Recognition of a PepSY domain-containing protein by a helical minibinder

A lone tryptophan sits on a strand of the target, a PepSY domain-containing protein from Alphaproteobacteria. The site around it includes neighbouring loops and a helix that mixes aliphatic side chains with aspartates.

Target sequence: MSTAVFGLFSSFGGLVANAQTSDVEDVKNLLAAQVRDQGHTCDEPQSATKEENLSKPDEEVWDLECEDATYRVKLVPDMAAEIEKIE

Starting binder, 91 residues: SREERVRRLINSYFDRIPDMDPEDMVEALRELKEEVVGFVKNEESKEQVEEMFDAAIKRIERKLKSKELSRLLLNFQIRLVLKIAAILKQQ

The two are predicted to dock like this:
Amino acid sequence: MSTAVFGLFSSFGGLVANAQTSDVEDVKNLLAAQVRDQGHTCDEPQSATKEENLSKPDEEVWDLECEDATYRVKLVPDMAAEIEKIE
Amino acid sequence: SREERVRRLINSYFDRIPDMDPEDMVEALRELKEEVVGFVKNEESKEQVEEMFDAAIKRIERKLKSKELSRLLLNFQIRLVLKIAAILKQQ
Repeated sequence: MSTAVFGLFSSFGGLVANAQTSDVEDVKNLLAAQVRDQGHTCDEPQSATKEENLSKPDEEVWDLECEDATYRVKLVPDMAAEIEKIE
Repeated sequence: SREERVRRLINSYFDRIPDMDPEDMVEALRELKEEVVGFVKNEESKEQVEEMFDAAIKRIERKLKSKELSRLLLNFQIRLVLKIAAILKQQ
């Protein structure tokens, strides 16, 4: 078992920003899945932000920033989410 | 963490559910309901989670053969993850 690749691991160690499995990271990926399932592209989801002013307790509104566009997703109870593409 | 364990539990069920037969999907959702409620201490919050599951299951049962099923499952999954995260942060 050779240690000839230790240099790659050293570089990797400096770039790992704790792979957090937070609820926000999961929500980002789930929002992207919903957006894609409804026929949008959503290249490379980058962030998800709750729109507090637009949200109700049972109808949260989230803005999903993707590389191609931002998608506003309203999570309506017991229905498909309502998605609006915004620039 | 407790929040991470519940999220993993929820996500694992939703990864498997689309491949199940219709009757098994509903049973899996009922099993998940019992497990998730078990992480909730506050009685009012338990009732909220139970009602959330019951409404979602009823809607899904009506749409088991529909092409819209995947959208309903994804929406419920997202809403459930968000709801549980909020509850557990208060506990």

Binding has not been measured here; all structures and outcomes are computed predictions.

The binder lays its fourth helix across the site, with further contacts from its first and third helices. Each variant is made from, and compared with, the best design so far, called the parent.

1. Lysine 89 to alanine alters the far end of the binder's fourth helix, where the lysine forms a salt bridge with target Asp23. Predicted affinity is greatly diminished versus the parent, which is kept. The variant cannot be placed reliably on the target. Since alanine has neither the reach nor the charge of lysine, the likely inference is that this ion pair helps anchor the end of the helix.

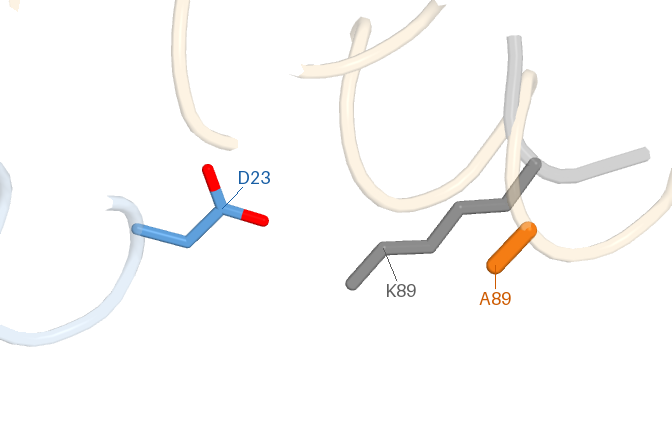
Binder lysine 89 to alanine, with the old side chain in gray, the new one in orange and target Asp23 in blue. Here and below, any dashes link polar atoms that lie close in one sampled model; the text goes by what most predictions agree on, which may be fewer bonds.

2. Three replacements come together: asparagine 11 to phenylalanine, arginine 30 to lysine and valine 81 to tyrosine. Binder Asn11, on the first helix, hydrogen-bonds to target Asp26; binder Arg30, on the second, has no lasting contact; and binder Val81, on the fourth, rests against target Leu30. The predicted outcome is a gain of affinity, and the variant becomes the parent. Its Phe11 lies against target Asp26 and Leu30, its Tyr81 hydrogen-bonds to target Asp23 and touches Asp26, and its Lys30 stays out of the interface. The two rings probably cover the target helix more fully, although the replacements cannot be credited separately.

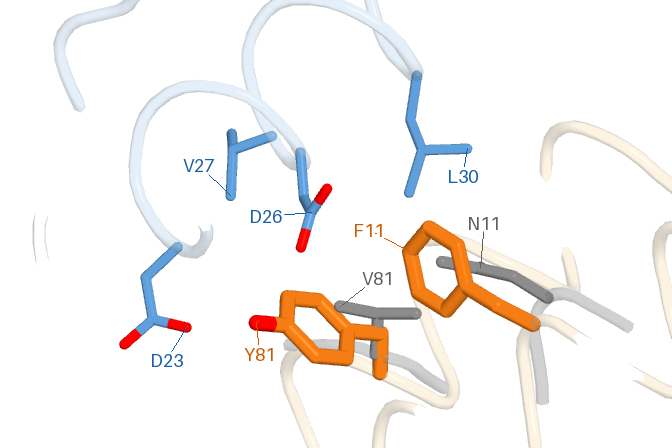
Binder valine 81 to tyrosine and asparagine 11 to phenylalanine, with target Asp23, Asp26, Val27 and Leu30.

3. Leucine 74 to isoleucine moves a branch in a fourth-helix side chain that meets target Ala33, Gln34 and Asp37. Modelled binding deteriorates sharply, and the parent stands. The isoleucine keeps target Gln34 and Asp37 but misses Ala33. Other contacts shift as well: binder Arg71 gains a hydrogen bond to the backbone of target Asp37, while binder Tyr81 loses its bond to target Asp23. Branching close to the backbone may disturb the seating of the whole helix.

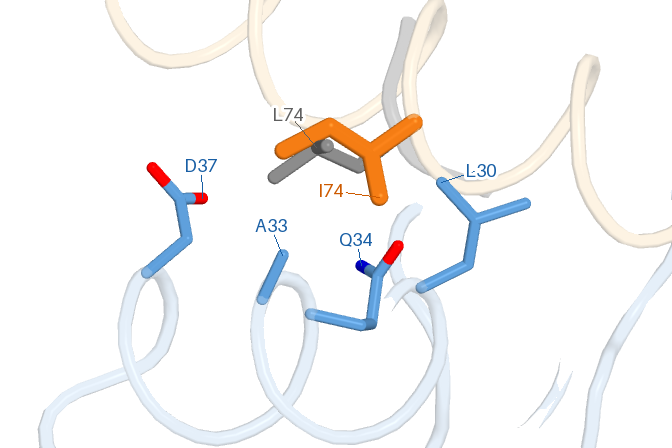
Binder leucine 74 to isoleucine, with target Leu30, Ala33, Gln34 and Asp37.

4. Arginine 7 to tyrosine is paired with asparagine 75 to valine. On the binder's first helix, Arg7 forms a salt bridge with target Asp26; on its fourth, Asn75 hydrogen-bonds to the backbone of target Val76 and Met79 and touches Ala81. This sequence is predicted to bind far more loosely and is set aside. No dependable arrangement of the complex emerges. Tyrosine lacks the charge and valine the side-chain amide, so either loss, or both, could be responsible.

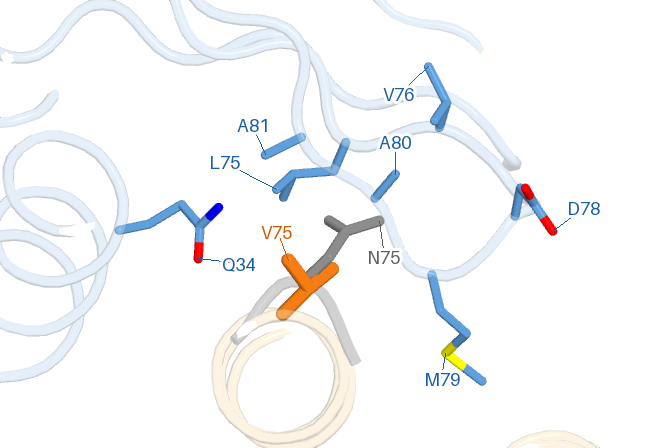
Binder asparagine 75 to valine, with target residues including Val76, Met79 and Ala81.

5. Arginine 59 to tyrosine and arginine 79 to lysine both face a target loop. Binder Arg59, on the third helix, lies against target Asp78, and binder Arg79, on the fourth, against target Leu75 and Pro77. The pair renders the binder much less potent in the prediction, and the parent is kept. The tyrosine still touches target Asp78. The lysine hydrogen-bonds to the backbone of target Asp58 and Leu75 and trades contact with Pro77 for Val76. These contacts do not readily explain the loss, though the removal of a positive charge beside an aspartate may contribute.

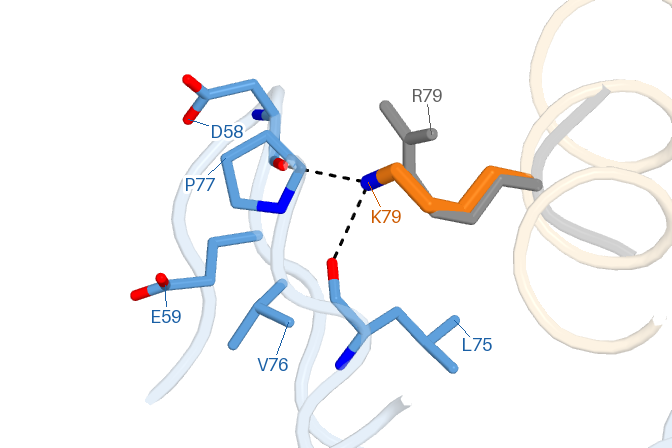
Binder arginine 79 to lysine, with the old binder laid onto the new pose beside target Asp58, Leu75, Val76 and Pro77.

6. Leucine 72 to phenylalanine enlarges a fourth-helix residue that only grazes target Asp78 and Met79. From what the model says, this likely diminishes binding, so the leucine stays. The ring makes fuller contact with both target residues, but binder Glu3 now lies near target Asp23. Repulsion between these like charges may outweigh the added packing.

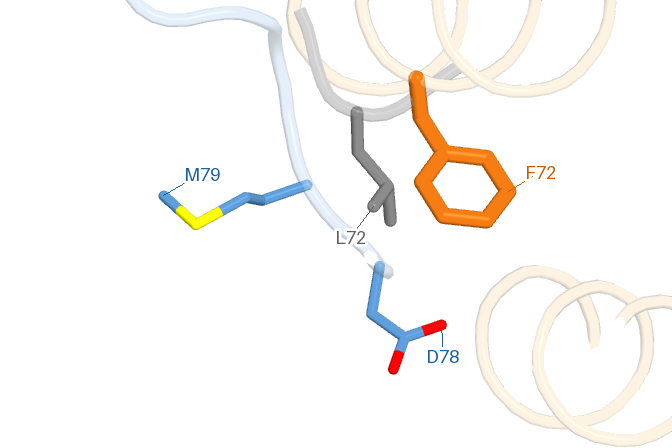
Binder leucine 72 to phenylalanine, with target Asp78 and Met79.

7. Arginine 79 to methionine puts a long, neutral side chain where the binder meets target Leu75 and Pro77. Computed affinity falls far below that of the parent, which is retained. The variant finds no well-defined position on the target. Hydrophobic length alone seems insufficient here, perhaps because the arginine's charged head suits the nearby target Asp58.

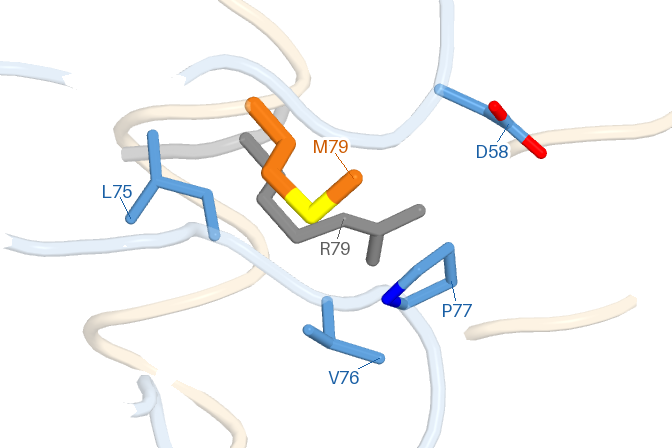
Binder arginine 79 to methionine, with target Asp58, Leu75, Val76 and Pro77.

8. Serine 70 to asparagine, leucine 74 to arginine and glutamine 77 to asparagine run along the binder's fourth helix. The serine hydrogen-bonds to target Asp37, the leucine meets target Ala33, Gln34 and Asp37, and the glutamine rests on target Leu30. The predicted outcome is a large loss of affinity, and none is adopted. Binder Asn70 and Asn77 only brush their former partners, binder Arg74 loses target Asp37, and binder Glu3 approaches target Asp23. Thinner contact along the target helix is a plausible cause, but no single replacement can be blamed.

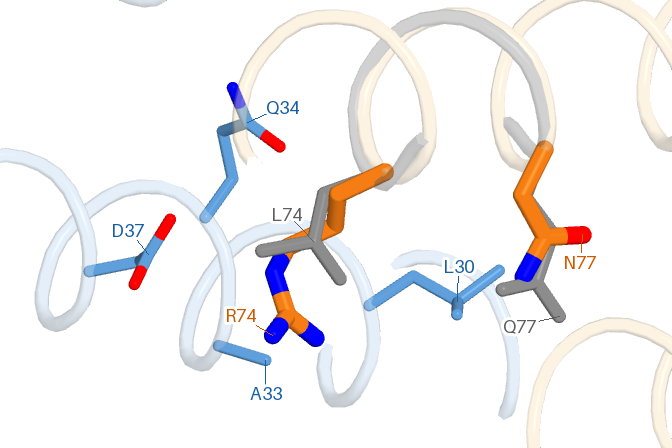
Binder leucine 74 to arginine and glutamine 77 to asparagine, with target Leu30, Ala33, Gln34 and Asp37.

9. Glutamine 77 to tryptophan, isoleucine 78 to leucine and leucine 82 to lysine face the hydrophobic centre of the site. The glutamine touches target Leu30, the isoleucine sits among target Leu30, Leu31 and Leu75, and the leucine meets target Trp62. Predicted binding deteriorates severely, leaving the parent in place. The modelled complex is too uncertain to show new contacts. Burying a lysine's charge would be costly, although the bulky tryptophan or the altered branching could also spoil the fit.

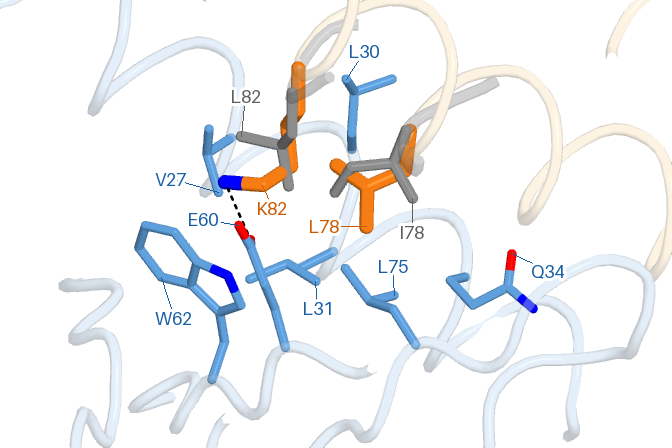
Binder isoleucine 78 to leucine and leucine 82 to lysine, with target residues including Val27, Leu30, Leu31, Trp62 and Leu75.

10. Arginine 59 to glutamate, arginine 62 to isoleucine and glutamine 77 to glutamate are combined. Binder Arg59 touches target Asp78, its third-helix neighbour Arg62 has no persistent contact, and binder Gln77 touches target Leu30. The resulting sequence is expected to bind much more loosely and is dropped. Both glutamates keep the old partners, and the isoleucine remains outside the interface, so the contacts offer no explanation. Electrostatics may: the binder becomes four charge units more negative opposite an acidic site.

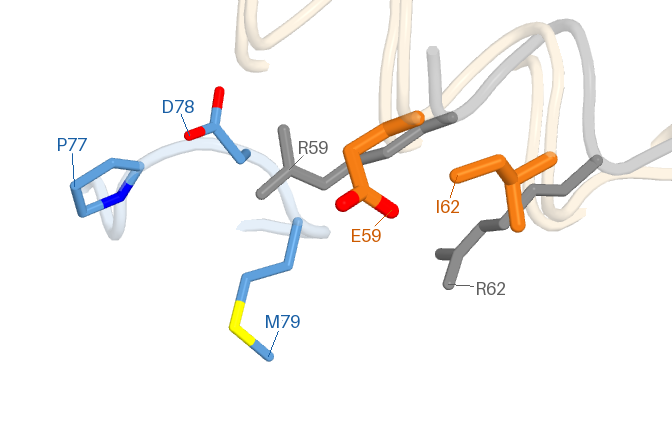
Binder arginine 59 to glutamate and arginine 62 to isoleucine, with target Pro77, Asp78 and Met79.

11. Arginine 71 to serine accompanies asparagine 75 to tyrosine on the binder's fourth helix. The arginine lies against target Gln38 and Ala80, and the asparagine bonds to the backbone of target Val76 and Met79. Together the replacements render the binder far less potent as modelled, and the parent remains. No trustworthy bound structure results. Serine may be too short to reach its partners, and tyrosine, like valine earlier, probably cannot reproduce the amide's hydrogen bonds. Neither variant tests position 75 alone.

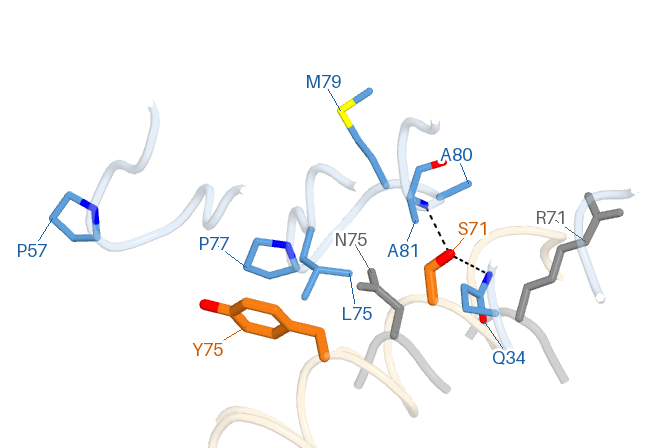
Binder asparagine 75 to tyrosine and arginine 71 to serine, with target residues including Gln34, Met79, Ala80 and Ala81.

12. Arginine 71 to lysine, glutamine 77 to asparagine and arginine 79 to lysine each preserve chemical class. On the target, the old residues touch Gln38 and Ala80, Leu30, and Leu75 and Pro77, respectively. According to the model, the combination likely diminishes binding greatly, and it is not kept. The binder's placement becomes uncertain. Because charge is unchanged, the loss suggests that reach and shape matter at one or more of these positions.

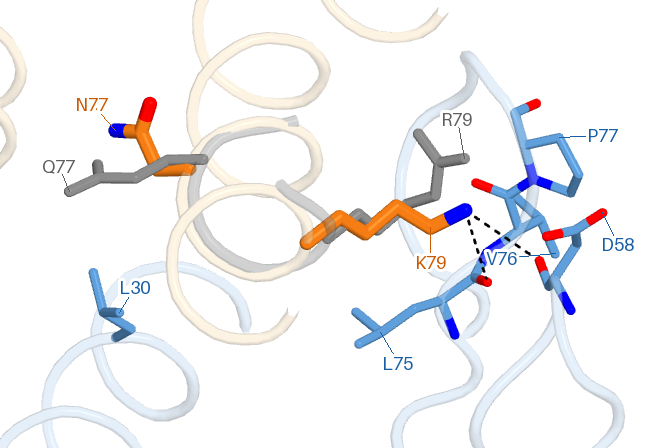
Binder arginine 79 to lysine and glutamine 77 to asparagine, with target Leu30, Asp58, Leu75 and Pro77.

13. Phenylalanine 11 to tyrosine adds a hydroxyl to the binder ring that covers target Asp26 and Leu30. Predicted affinity is diminished versus the parent, so phenylalanine stays. The tyrosine holds no lasting contact with the target, although the backbone of binder Asn75 gains a hydrogen bond to target Gln34. The hydroxyl may be hard to accommodate without a partner, turning the ring away from the surface.

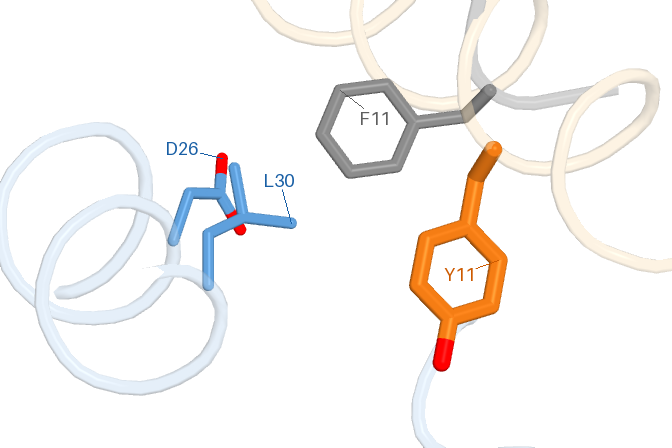
Binder phenylalanine 11 to tyrosine, with target Asp26 and Leu30.

14. Serine 70 to arginine lengthens a residue, early in the binder's fourth helix, that hydrogen-bonds to target Asp37. The predicted outcome is a gain of affinity, and this variant becomes the parent. The arginine lies along target Asp37 and forms a salt bridge with it. Binder Arg71 gains a hydrogen bond to the same aspartate's backbone, while binder Leu74 leaves target Ala33. An ion pair with supporting packing probably serves this carboxylate better than a short hydroxyl does, and the alanine contact appears dispensable.

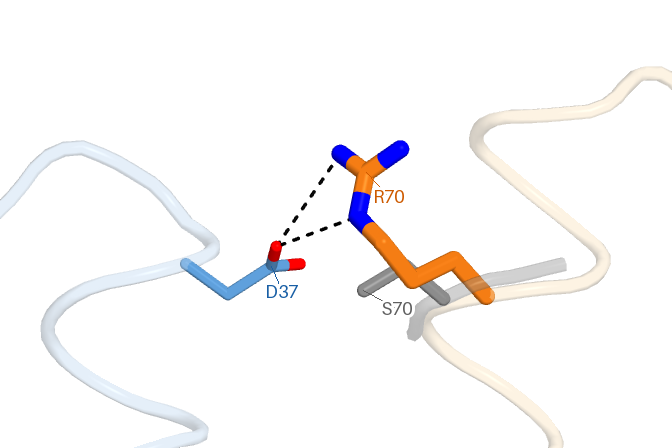
Binder serine 70 to arginine, with target Asp37.

15. Leucine 82 to isoleucine and alanine 85 to methionine lie a turn apart on the binder's fourth helix. The leucine meets target Trp62, and the alanine has no regular partner. Modelled binding improves, and both replacements pass into the parent. Binder Ile82 touches target Val27 as well as Trp62, binder Met85 reaches target Asp23, and binder Tyr81 now also settles against target Val27 and Leu30. The hydrophobic centre seems better filled, though the share of each replacement is unknown.

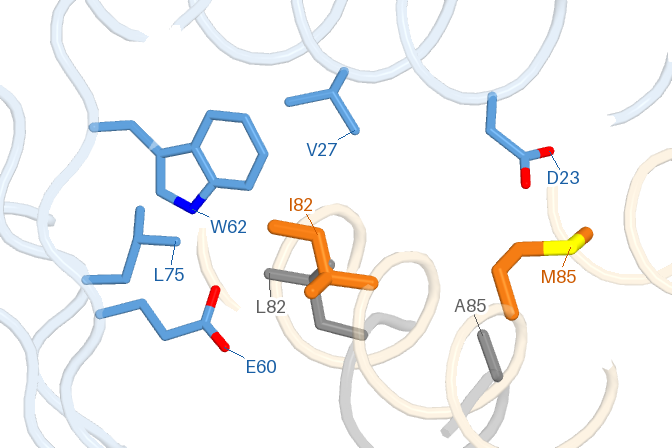
Binder leucine 82 to isoleucine and alanine 85 to methionine, with target residues including Asp23, Val27 and Trp62.

16. Isoleucine 82 to valine trims one carbon from the binder residue against target Val27 and Trp62. The sequence is predicted to bind with about unchanged tightness, and the parent is kept. The valine only skims target Val27, Glu60 and Trp62, and binder Arg79 loses a salt bridge that it makes with target Asp58 in the parent. The lighter contacts do not explain the even result; the surrounding residues may be enough to hold the helix in place.

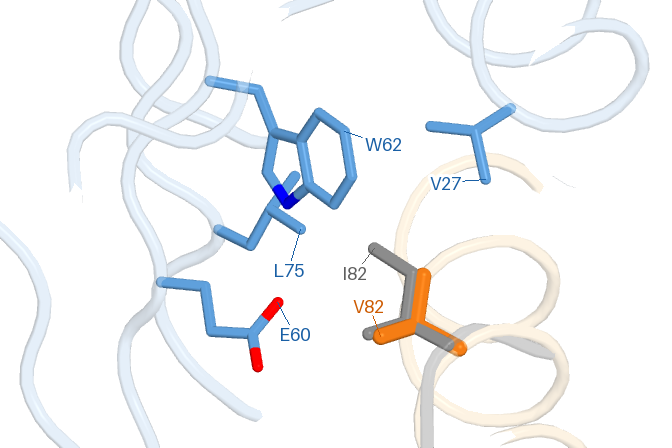
Binder isoleucine 82 to valine, with target Val27, Glu60, Trp62 and Leu75.

The best design is variant 15, which has a confidently modelled interface and is predicted to bind far better than the start. It carries Phe11, Lys30, Arg70, Tyr81, Ile82 and Met85.

Final binder: SREERVRRLIFSYFDRIPDMDPEDMVEALKELKEEVVGFVKNEESKEQVEEMFDAAIKRIERKLKSKELRRLLLNFQIRLYIKIMAILKQQ

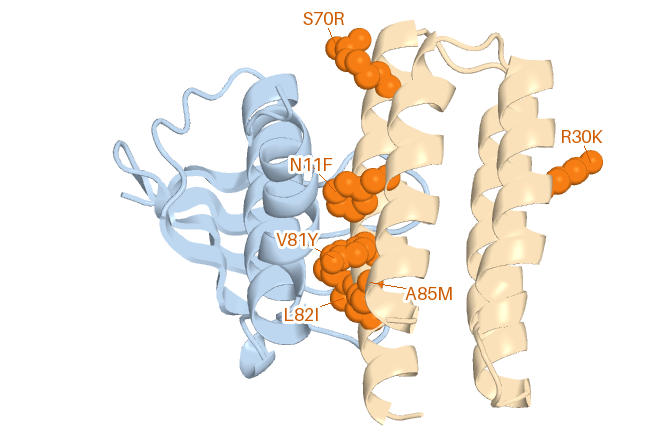
The whole final complex, with the target in pale blue, the binder in pale orange and the side chains that differ from the start as orange spheres.

The predictions favor a helix with a hydrophobic middle and positively charged borders. In the middle, binder Ile78 sits among target Leu30, Leu31 and Leu75, and a branched aliphatic residue at binder position 82, isoleucine or valine, faces target Val27 and Trp62. Binder Phe11, Tyr81 and Met85 extend the cover over the target helix, alongside binder Leu74 and Gln77. A small amide, binder Asn75, pairs with the backbone of the target loop.

At the borders, long basic side chains suit the target's aspartates: binder Lys89 for Asp23, Arg7 for Asp26, Arg70 and Arg71 for Asp37, Arg79 for Asp58, and Arg59 for Asp78. Single replacements support this at positions 70, 79 and 89; elsewhere it rests on contacts and combined replacements.

The predictions disfavor removing those charges, and likewise tyrosine at binder position 11, phenylalanine at 72 and isoleucine at 74. Combined replacements also caution against making the binder more acidic, placing a charge against the target's tryptophan, giving up the amide at 75, or shortening the side chains at 71, 77 and 79.